# Reshaping a nanobody against an HMA domain-containing protein

A glutamate on one helix of this HMA domain-containing protein from Hyphomicrobiales offers its charged tip to an approaching nanobody. Around it lie an aspartate, a lysine and a stretch of hydrophobic surface. All structures here are predicted, and every verdict on binding comes from scoring those models, not from an experiment.

Target sequence: MSNLTDLSLVLKGFQMETVEMNVVGMDCASCVAKVDKGLRALPGVLDVNVSLNSTIAIVQIDPEIIGADILHETVVDLGYKVSN

Starting nanobody: EVQLVESGGGLVQAGGSLRLSCVASGIDFYGHINAWYRQPPGNERDWVATIGRSSTLYADSVKGRFTVSRDNAKNTLYLQMNSLEPEDTATYYCWDIRDQIWGQGTLVTVSS

Backbone model:
């Protein structure tokens, strides 16, 4: 536990993980919008921040519902690549 | 032109089973992200299940009762629904992530 403000009830209802992906092939604002929209459409995704300048997508997820594998598959299915 | 056509809906008694189908034309389901959603009467569309290349995910309300699958030779997405409850009554839609394409829906009514 690295956050002393958390309560056990709040922790149970506020499970969150951050997944960072370098999305290769985004070269325009519409590409960013497509990745953002596609990721947000997935159940268990709490928030999405996609940067064209850094080509990084930062995704907040509920790990009880969704994991990084389906996020990677989604980016690939939208027509882009994910690098580490 | 891309089309998704759902079928297999109907009236079923609580505790019963039903299998929905979604046939795609103009796109290939193999290896892509697809999902089932449902819209109960008078409510918003809710997520039911997702199938990807190697992953499947289910809403908590349907886990253990519903199974999503694909037949790649028939380009068809399936939703096997077991132990149906009246709360499962909805129009069921299939969905493809690529252009976020929806089918027309198939109505499932579960009577008590």
């Amino acid at each position: 536990m690295s956050n002393l403000t958390d309560l056990s009830l709040v922790l149970k209802g506020f499970q969150m993980e951050t997944v960072e992906m370098n999305v290769v092939g985004m070269d325009c604002a519409s590409c960013v919008a497509k990745v953002d929209k596609g990721l947000r459409a997935l159940p268990g995704v709490l928030d999405v921040n996609v940067s064209l300048n850094s080509t990084i997508a930062i995704v907040q997820i509920d790990p009880e519902i969704i994991g990084a594998d389906i996020l990677h598959e989604t980016v690939v299915d939208l027509g882009y690549k994910v690098s580490n | 032109e891309v089309q998704l056509v759902e079928s297999g809906g109907g009236l079923v008694q609580a505790g019963g089973s039903l299998r929905l189908s979604c046939v795609a034309s103009g796109i290939d389901f193999y290896g892509h992200i697809n999902a089932w959603y449902r819209q109960p009467p008078g409510n918003e569309r809710d997520w039911v299940a997702t199938i990807g290349r190697s992953s499947t995910l289910y809403a908590d309300s349907v886990k253990g009762r519903f199974t999503v699958s694909r037949d790649n030779a028939k380009n068809t997405l399936y939703l096997q629904m077991n132990s149906l409850e009246p709360e499962d009554t909805a129009t069921y839609y299939c969905w493809d992530i690529r252009d976020q394409i929806w089918g027309q829906g198939t109505l499932v009514t579960v009577s008590s």

Numbering is sequential along each chain, with no antibody scheme applied. At the start, the nanobody's CDR1 and CDR2 meet the target's acidic Glu73 and Asp77 and hydrophobic Ile70, while CDR3 reaches across to Lys37, Gly38 and Ala41. Each step swaps nanobody residues in the parent sequence, the best design so far.

## Step 1: T50P and L57F

This pair is inferior to the parent sequence by the score. In CDR2, Thr50 grazes the target's Pro43 and Ile70, and Leu57 rests against Ile66 and Ile70. The variant has no reliable binding pose, so its contacts cannot be read and neither swap can be singled out.

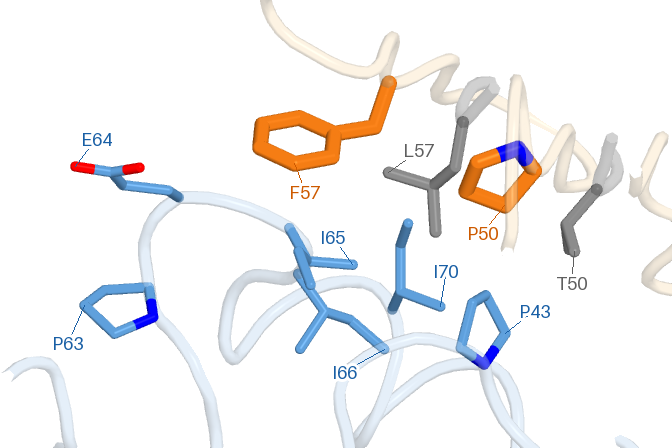
T50P and L57F near target Pro43, Ile66 and Ile70, with old side chains gray, new ones orange and target residues blue. The close-ups each come from a single predicted structure, whose polar contacts are dashed; the discussion ignores those that don't recur across predictions.

## Step 2: Q100R

The score rates Q100R inferior. Gln100 in CDR3 lies against the target's Lys37, and with arginine the complex cannot be placed with confidence. Repulsion between two positive side chains is a plausible cause.

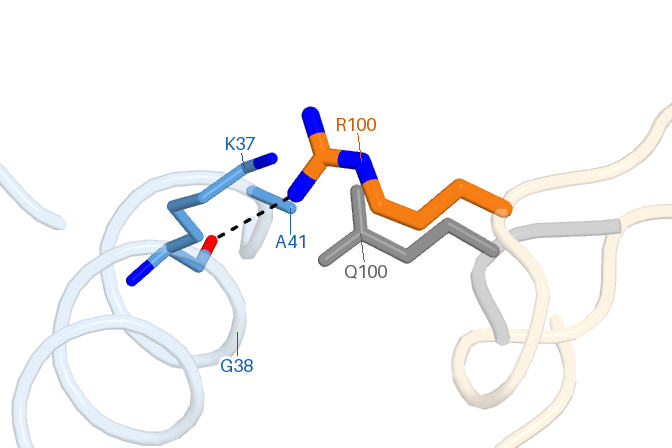
Q100R beside target Lys37, Gly38 and Ala41.

## Step 3: T50P

On its own, T50P is also inferior by the score, and the pose is uncertain. Thr50 has little target contact to lose, so the cost may be structural: proline removes a backbone hydrogen-bond donor and could distort the base of CDR2.

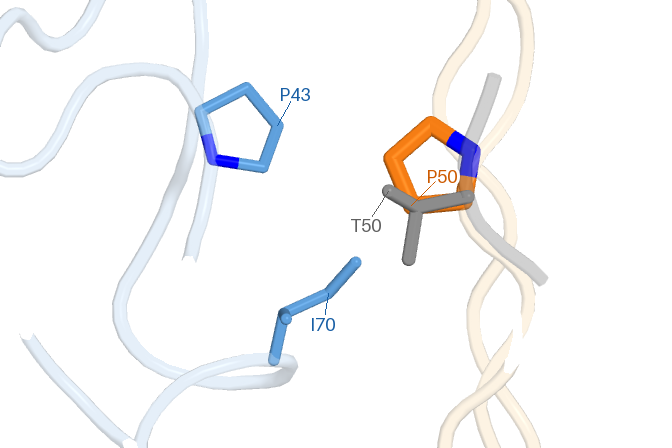
T50P near target Pro43 and Ile70.

## Step 4: H32Q

H32Q scores as inferior. His32 in CDR1 both leans on the target's Asp77 and hydrogen-bonds to it. Glutamine could also donate a hydrogen bond, but no dependable pose emerges, suggesting that polarity alone is not enough.

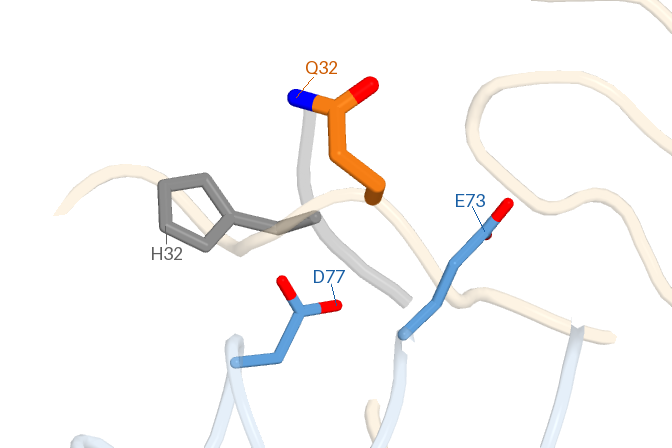
H32Q near target Glu73 and Asp77.

## Step 5: I33K, S54H and Q100H

Together these swaps are inferior by the score. In the parent sequence, Ile33 sits against the target's Ile70, Glu73 and Asp77, Ser54 hydrogen-bonds to Glu73, and Gln100 touches Lys37. With all three CDRs altered and no settled pose, the cause stays unresolved.

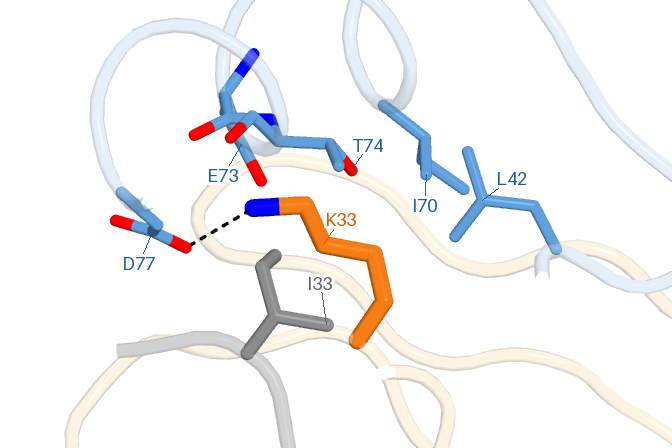
I33K among target Leu42, Ile70, Glu73, Thr74 and Asp77.

## Step 6: G52A

G52A is superior by the score and enters the parent sequence. Alanine at this CDR2 position only brushes the target's Ile70 and Glu73, as glycine does, although the nanobody's Ile33 gains contact with Thr74. The methyl group may help by restricting a flexible backbone.

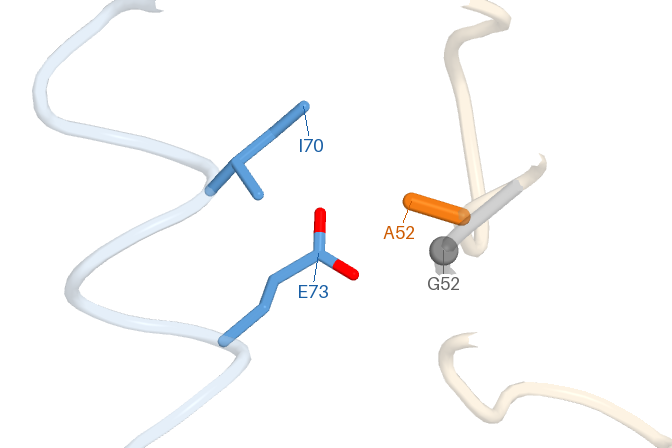
G52A beside target Ile70 and Glu73.

## Step 7: G31R, I33L and R53H

By the score, this trio is far inferior. Gly31 in CDR1 has no steady contact to give up, but Ile33 lies against the target's Glu73 and Thr74, and Arg53 in CDR2 bonds to Glu73 through its backbone. The variant lacks a trustworthy pose, and any of the three could be responsible.

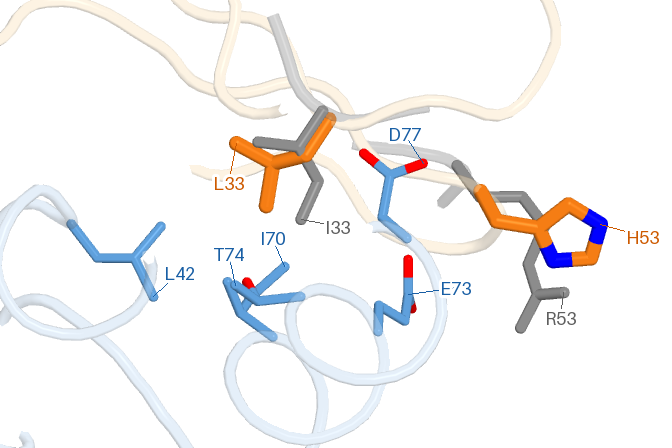
I33L and R53H near target Ile70, Glu73, Thr74 and Asp77.

## Step 8: I33T

I33T alone is far inferior by the score. Threonine keeps isoleucine's branched shape but is smaller and more polar, and the model no longer settles on a pose. In this parent sequence, Ile33's packing against the target's Glu73 and Thr74 may be hard to spare.

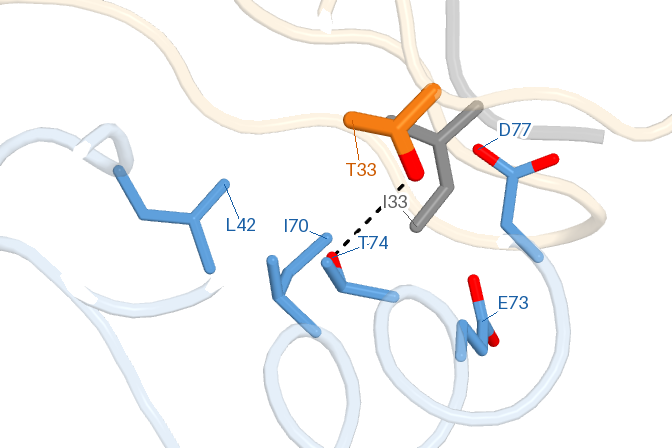
I33T near target Glu73, Thr74 and Asp77.

## Step 9: L57W and R98E

The score finds this combination far inferior, with no convincing pose. Tryptophan is much bulkier than the leucine lying on the target's Ile66 and Ile70. Glutamate replaces a CDR3 arginine that touches Asp77, bringing like charges together. Either could be costly.

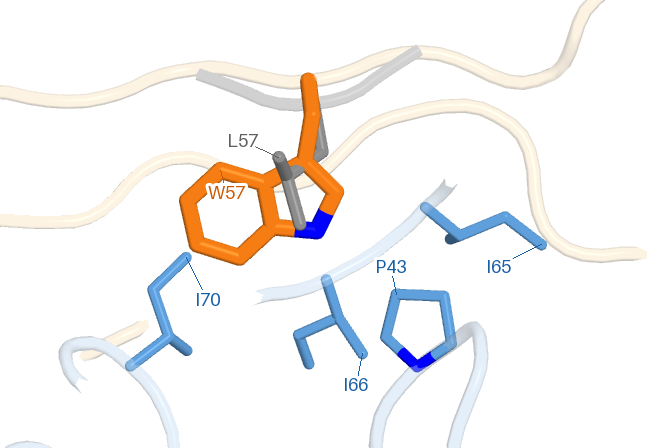
L57W, laid onto the earlier design's pose, near target Pro43, Ile65, Ile66 and Ile70.

## Step 10: I97L

I97L is superior by the score and is carried forward. In the parent sequence, Ile97 in CDR3 touches only the target's Thr74, whereas leucine reaches Gly38, Leu42, Thr74 and Leu78. Branching farther from the backbone appears to fit this hollow between the helices better. The gain comes despite a lost hydrogen bond from framework Tyr37 to the backbone of target Ala41.

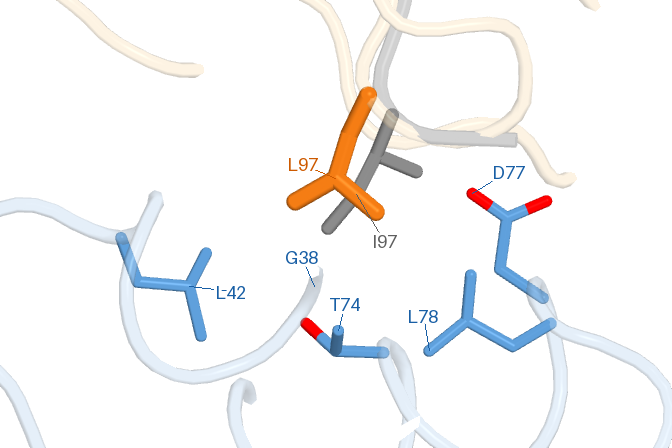
I97L among target Gly38, Leu42, Thr74 and Leu78.

## Step 11: I33T and Q100E

This pair scores as superior, and both swaps are kept. Thr33 trades isoleucine's packing for a hydrogen bond to the target's Thr74, while retaining the backbone bond to Asp77. Glu100 still lies against Lys37 and adds a salt bridge. In CDR2, Ala52 and Arg53 now press on Glu73, and Ser55 gains a backbone bond to it.

The same I33T swap was costly in step 8. Leu97, Glu100 or both may make threonine acceptable, or the salt bridge may outweigh its cost; this step cannot separate those explanations.

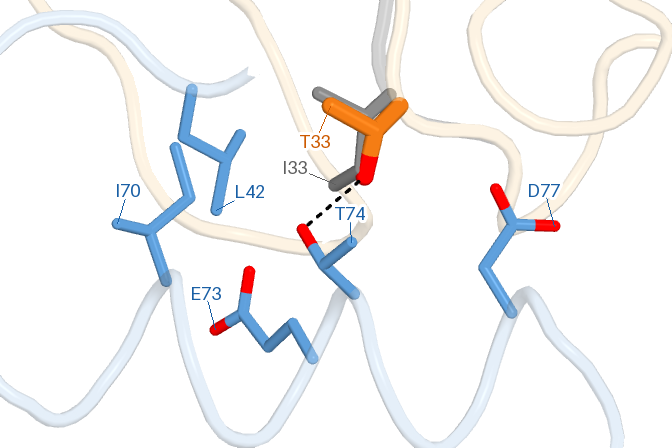
I33T near target Glu73, Thr74 and Asp77.

## Step 12: H32R, R53A and S54K

The triple swap is superior by the score and becomes the parent sequence. Arg32 rests on the target's Asp77, as histidine does. Ala53 preserves both the packing and the backbone bond to Glu73, while Lys54 keeps its backbone bond but loses serine's side-chain bond. Arg98 also loses its packing against Asp77.

These contacts do not explain the gain. Extra positive charge near the acidic helix may help, but no single swap can take the credit.

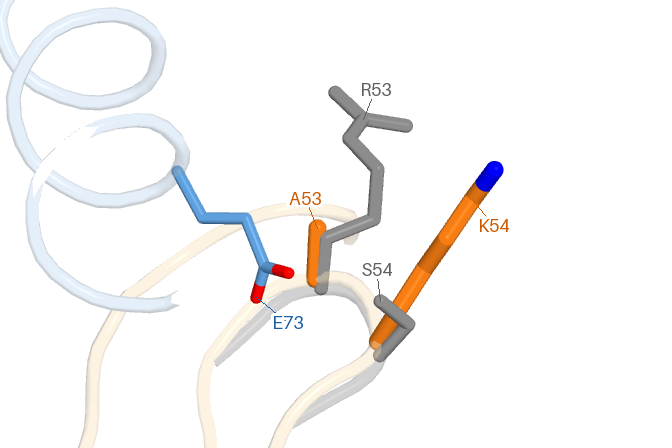
R53A and S54K beside target Glu73.

## Step 13: S55N

The score leaves S55N about level with the parent sequence, so serine stays. Both residues touch the target's Ile70 and bond to Glu73 through backbone and side chain. Asparagine adds packing on Glu73 without a clear benefit.

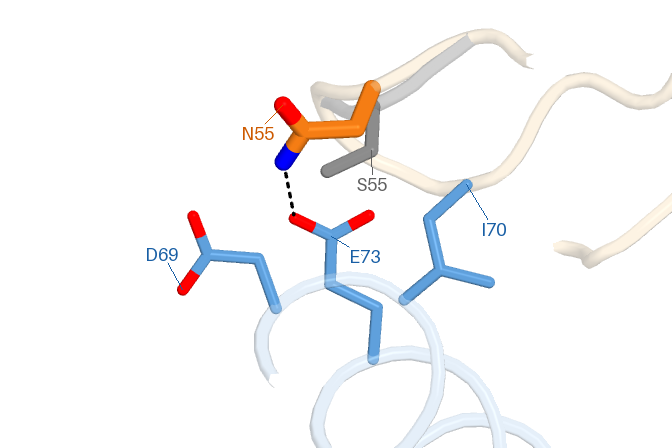
S55N near target Asp69, Ile70 and Glu73.

## Step 14: R98K

R98K is roughly equivalent by the score and is not adopted. Arg98 now forms a salt bridge with the target's Asp77 and a hydrogen bond to its backbone. Lysine keeps the latter but exchanges the bridge for packing on Asp77 and Leu78, so either long, positive side chain seems to serve.

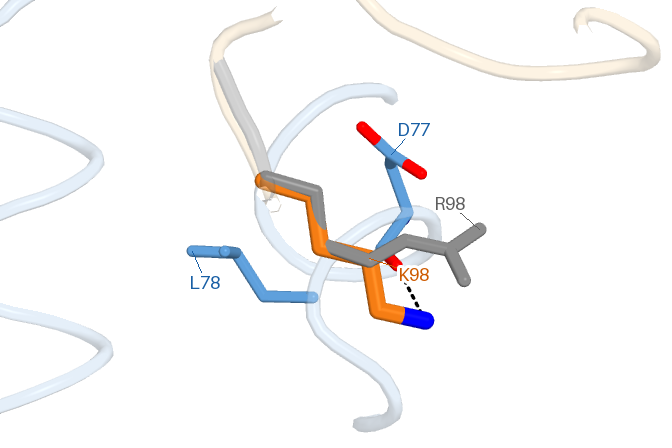
R98K beside target Asp77 and Leu78.

## Step 15: T33Y

T33Y comes out inferior by the score. Tyrosine reaches the target's Leu42 and Ile70 and keeps the backbone bond to Asp77, but forfeits the hydrogen bond to Thr74. Leu97 loses contact with Leu42, and Glu100 no longer packs against Lys37, suggesting that the large ring crowds CDR3 out of position.

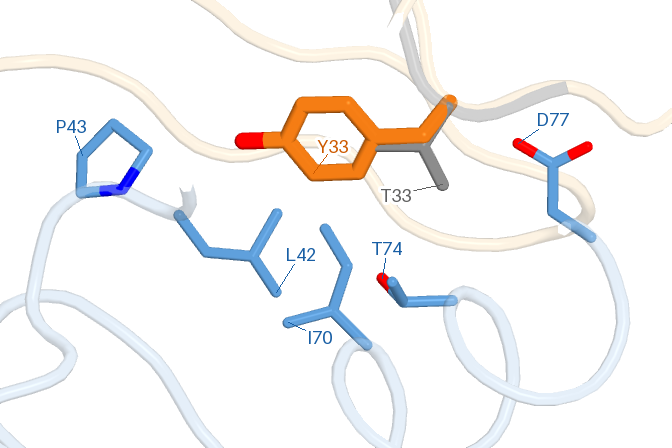
T33Y among target Leu42, Ile70, Thr74 and Asp77.

## Step 16: R32M, L57F and R98D

This set is far inferior by the score and yields no credible pose. Two arginines that contact the target's Asp77 disappear, one replaced by an acid, while a ring replaces the leucine on Ile66 and Ile70. Unfavorable charge and crowding are both possible causes.

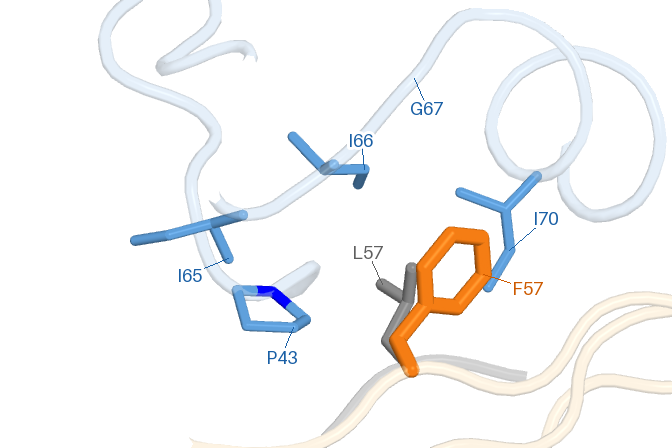
L57F, laid onto the earlier design's pose, near target Pro43, Ile65, Ile66 and Ile70.

## Step 17: S55G

By the score, S55G makes little difference, and the parent sequence stands. Glycine loses serine's contact with the target's Ile70 and its side-chain bond to Glu73, but the backbone bond survives and Leu57 gains contact with Pro43. Together with S55N, this suggests that the backbone matters more here than the side chain.

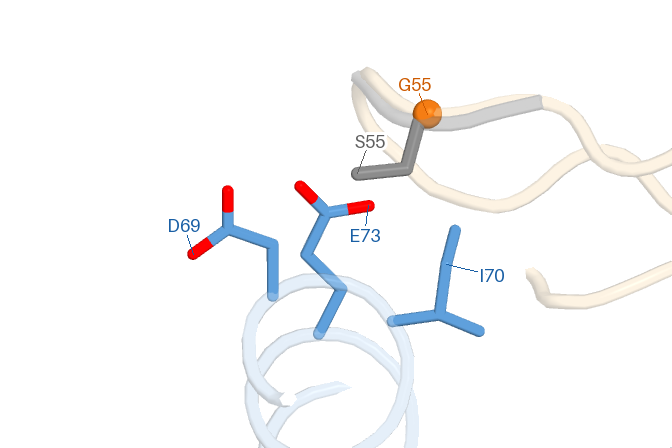
S55G near target Asp69, Ile70 and Glu73.

## The resulting design

The best design comes from step 12 and carries H32R, I33T, G52A, R53A, S54K, I97L and Q100E. It is far superior to the start by the score, and its interface is predicted with confidence.

Final nanobody: EVQLVESGGGLVQAGGSLRLSCVASGIDFYGRTNAWYRQPPGNERDWVATIAAKSTLYADSVKGRFTVSRDNAKNTLYLQMNSLEPEDTATYYCWDLRDEIWGQGTLVTVSS

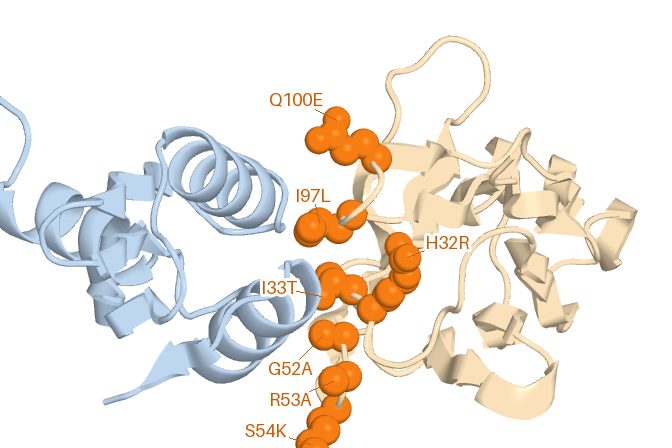
The whole final complex, with the target pale blue, the nanobody pale orange and side chains that differ from the start as orange spheres.

## What this target wants from a binder

The predictions favor a CDR2 that holds the target's Glu73 through the backbone of positions 53 to 55, with alanine at 52 and some freedom of side chain at 55. They also favor complementary charge: arginine at 32 and arginine or lysine at 98 beside Asp77, and glutamate at 100 facing Lys37. The swaps to Arg32 and Glu100, however, were tested only alongside others.

On the hydrophobic surface, the models prefer leucine at 97, lying between the target's Gly38, Leu42, Thr74 and Leu78. The nanobody's Leu57 covers Ile66 and Ile70, Trp47 covers Pro43 and Ile65, and Trp95 rests on Ala41. Position 33 suits a compact, branched residue, with threonine favored only in the company of Leu97 and Glu100.

The predictions argue against proline at 50, glutamine at 32, tyrosine at 33 and arginine at 100. Aromatic rings at 57 and acids at 98 also look risky, though they appear only in combined swaps.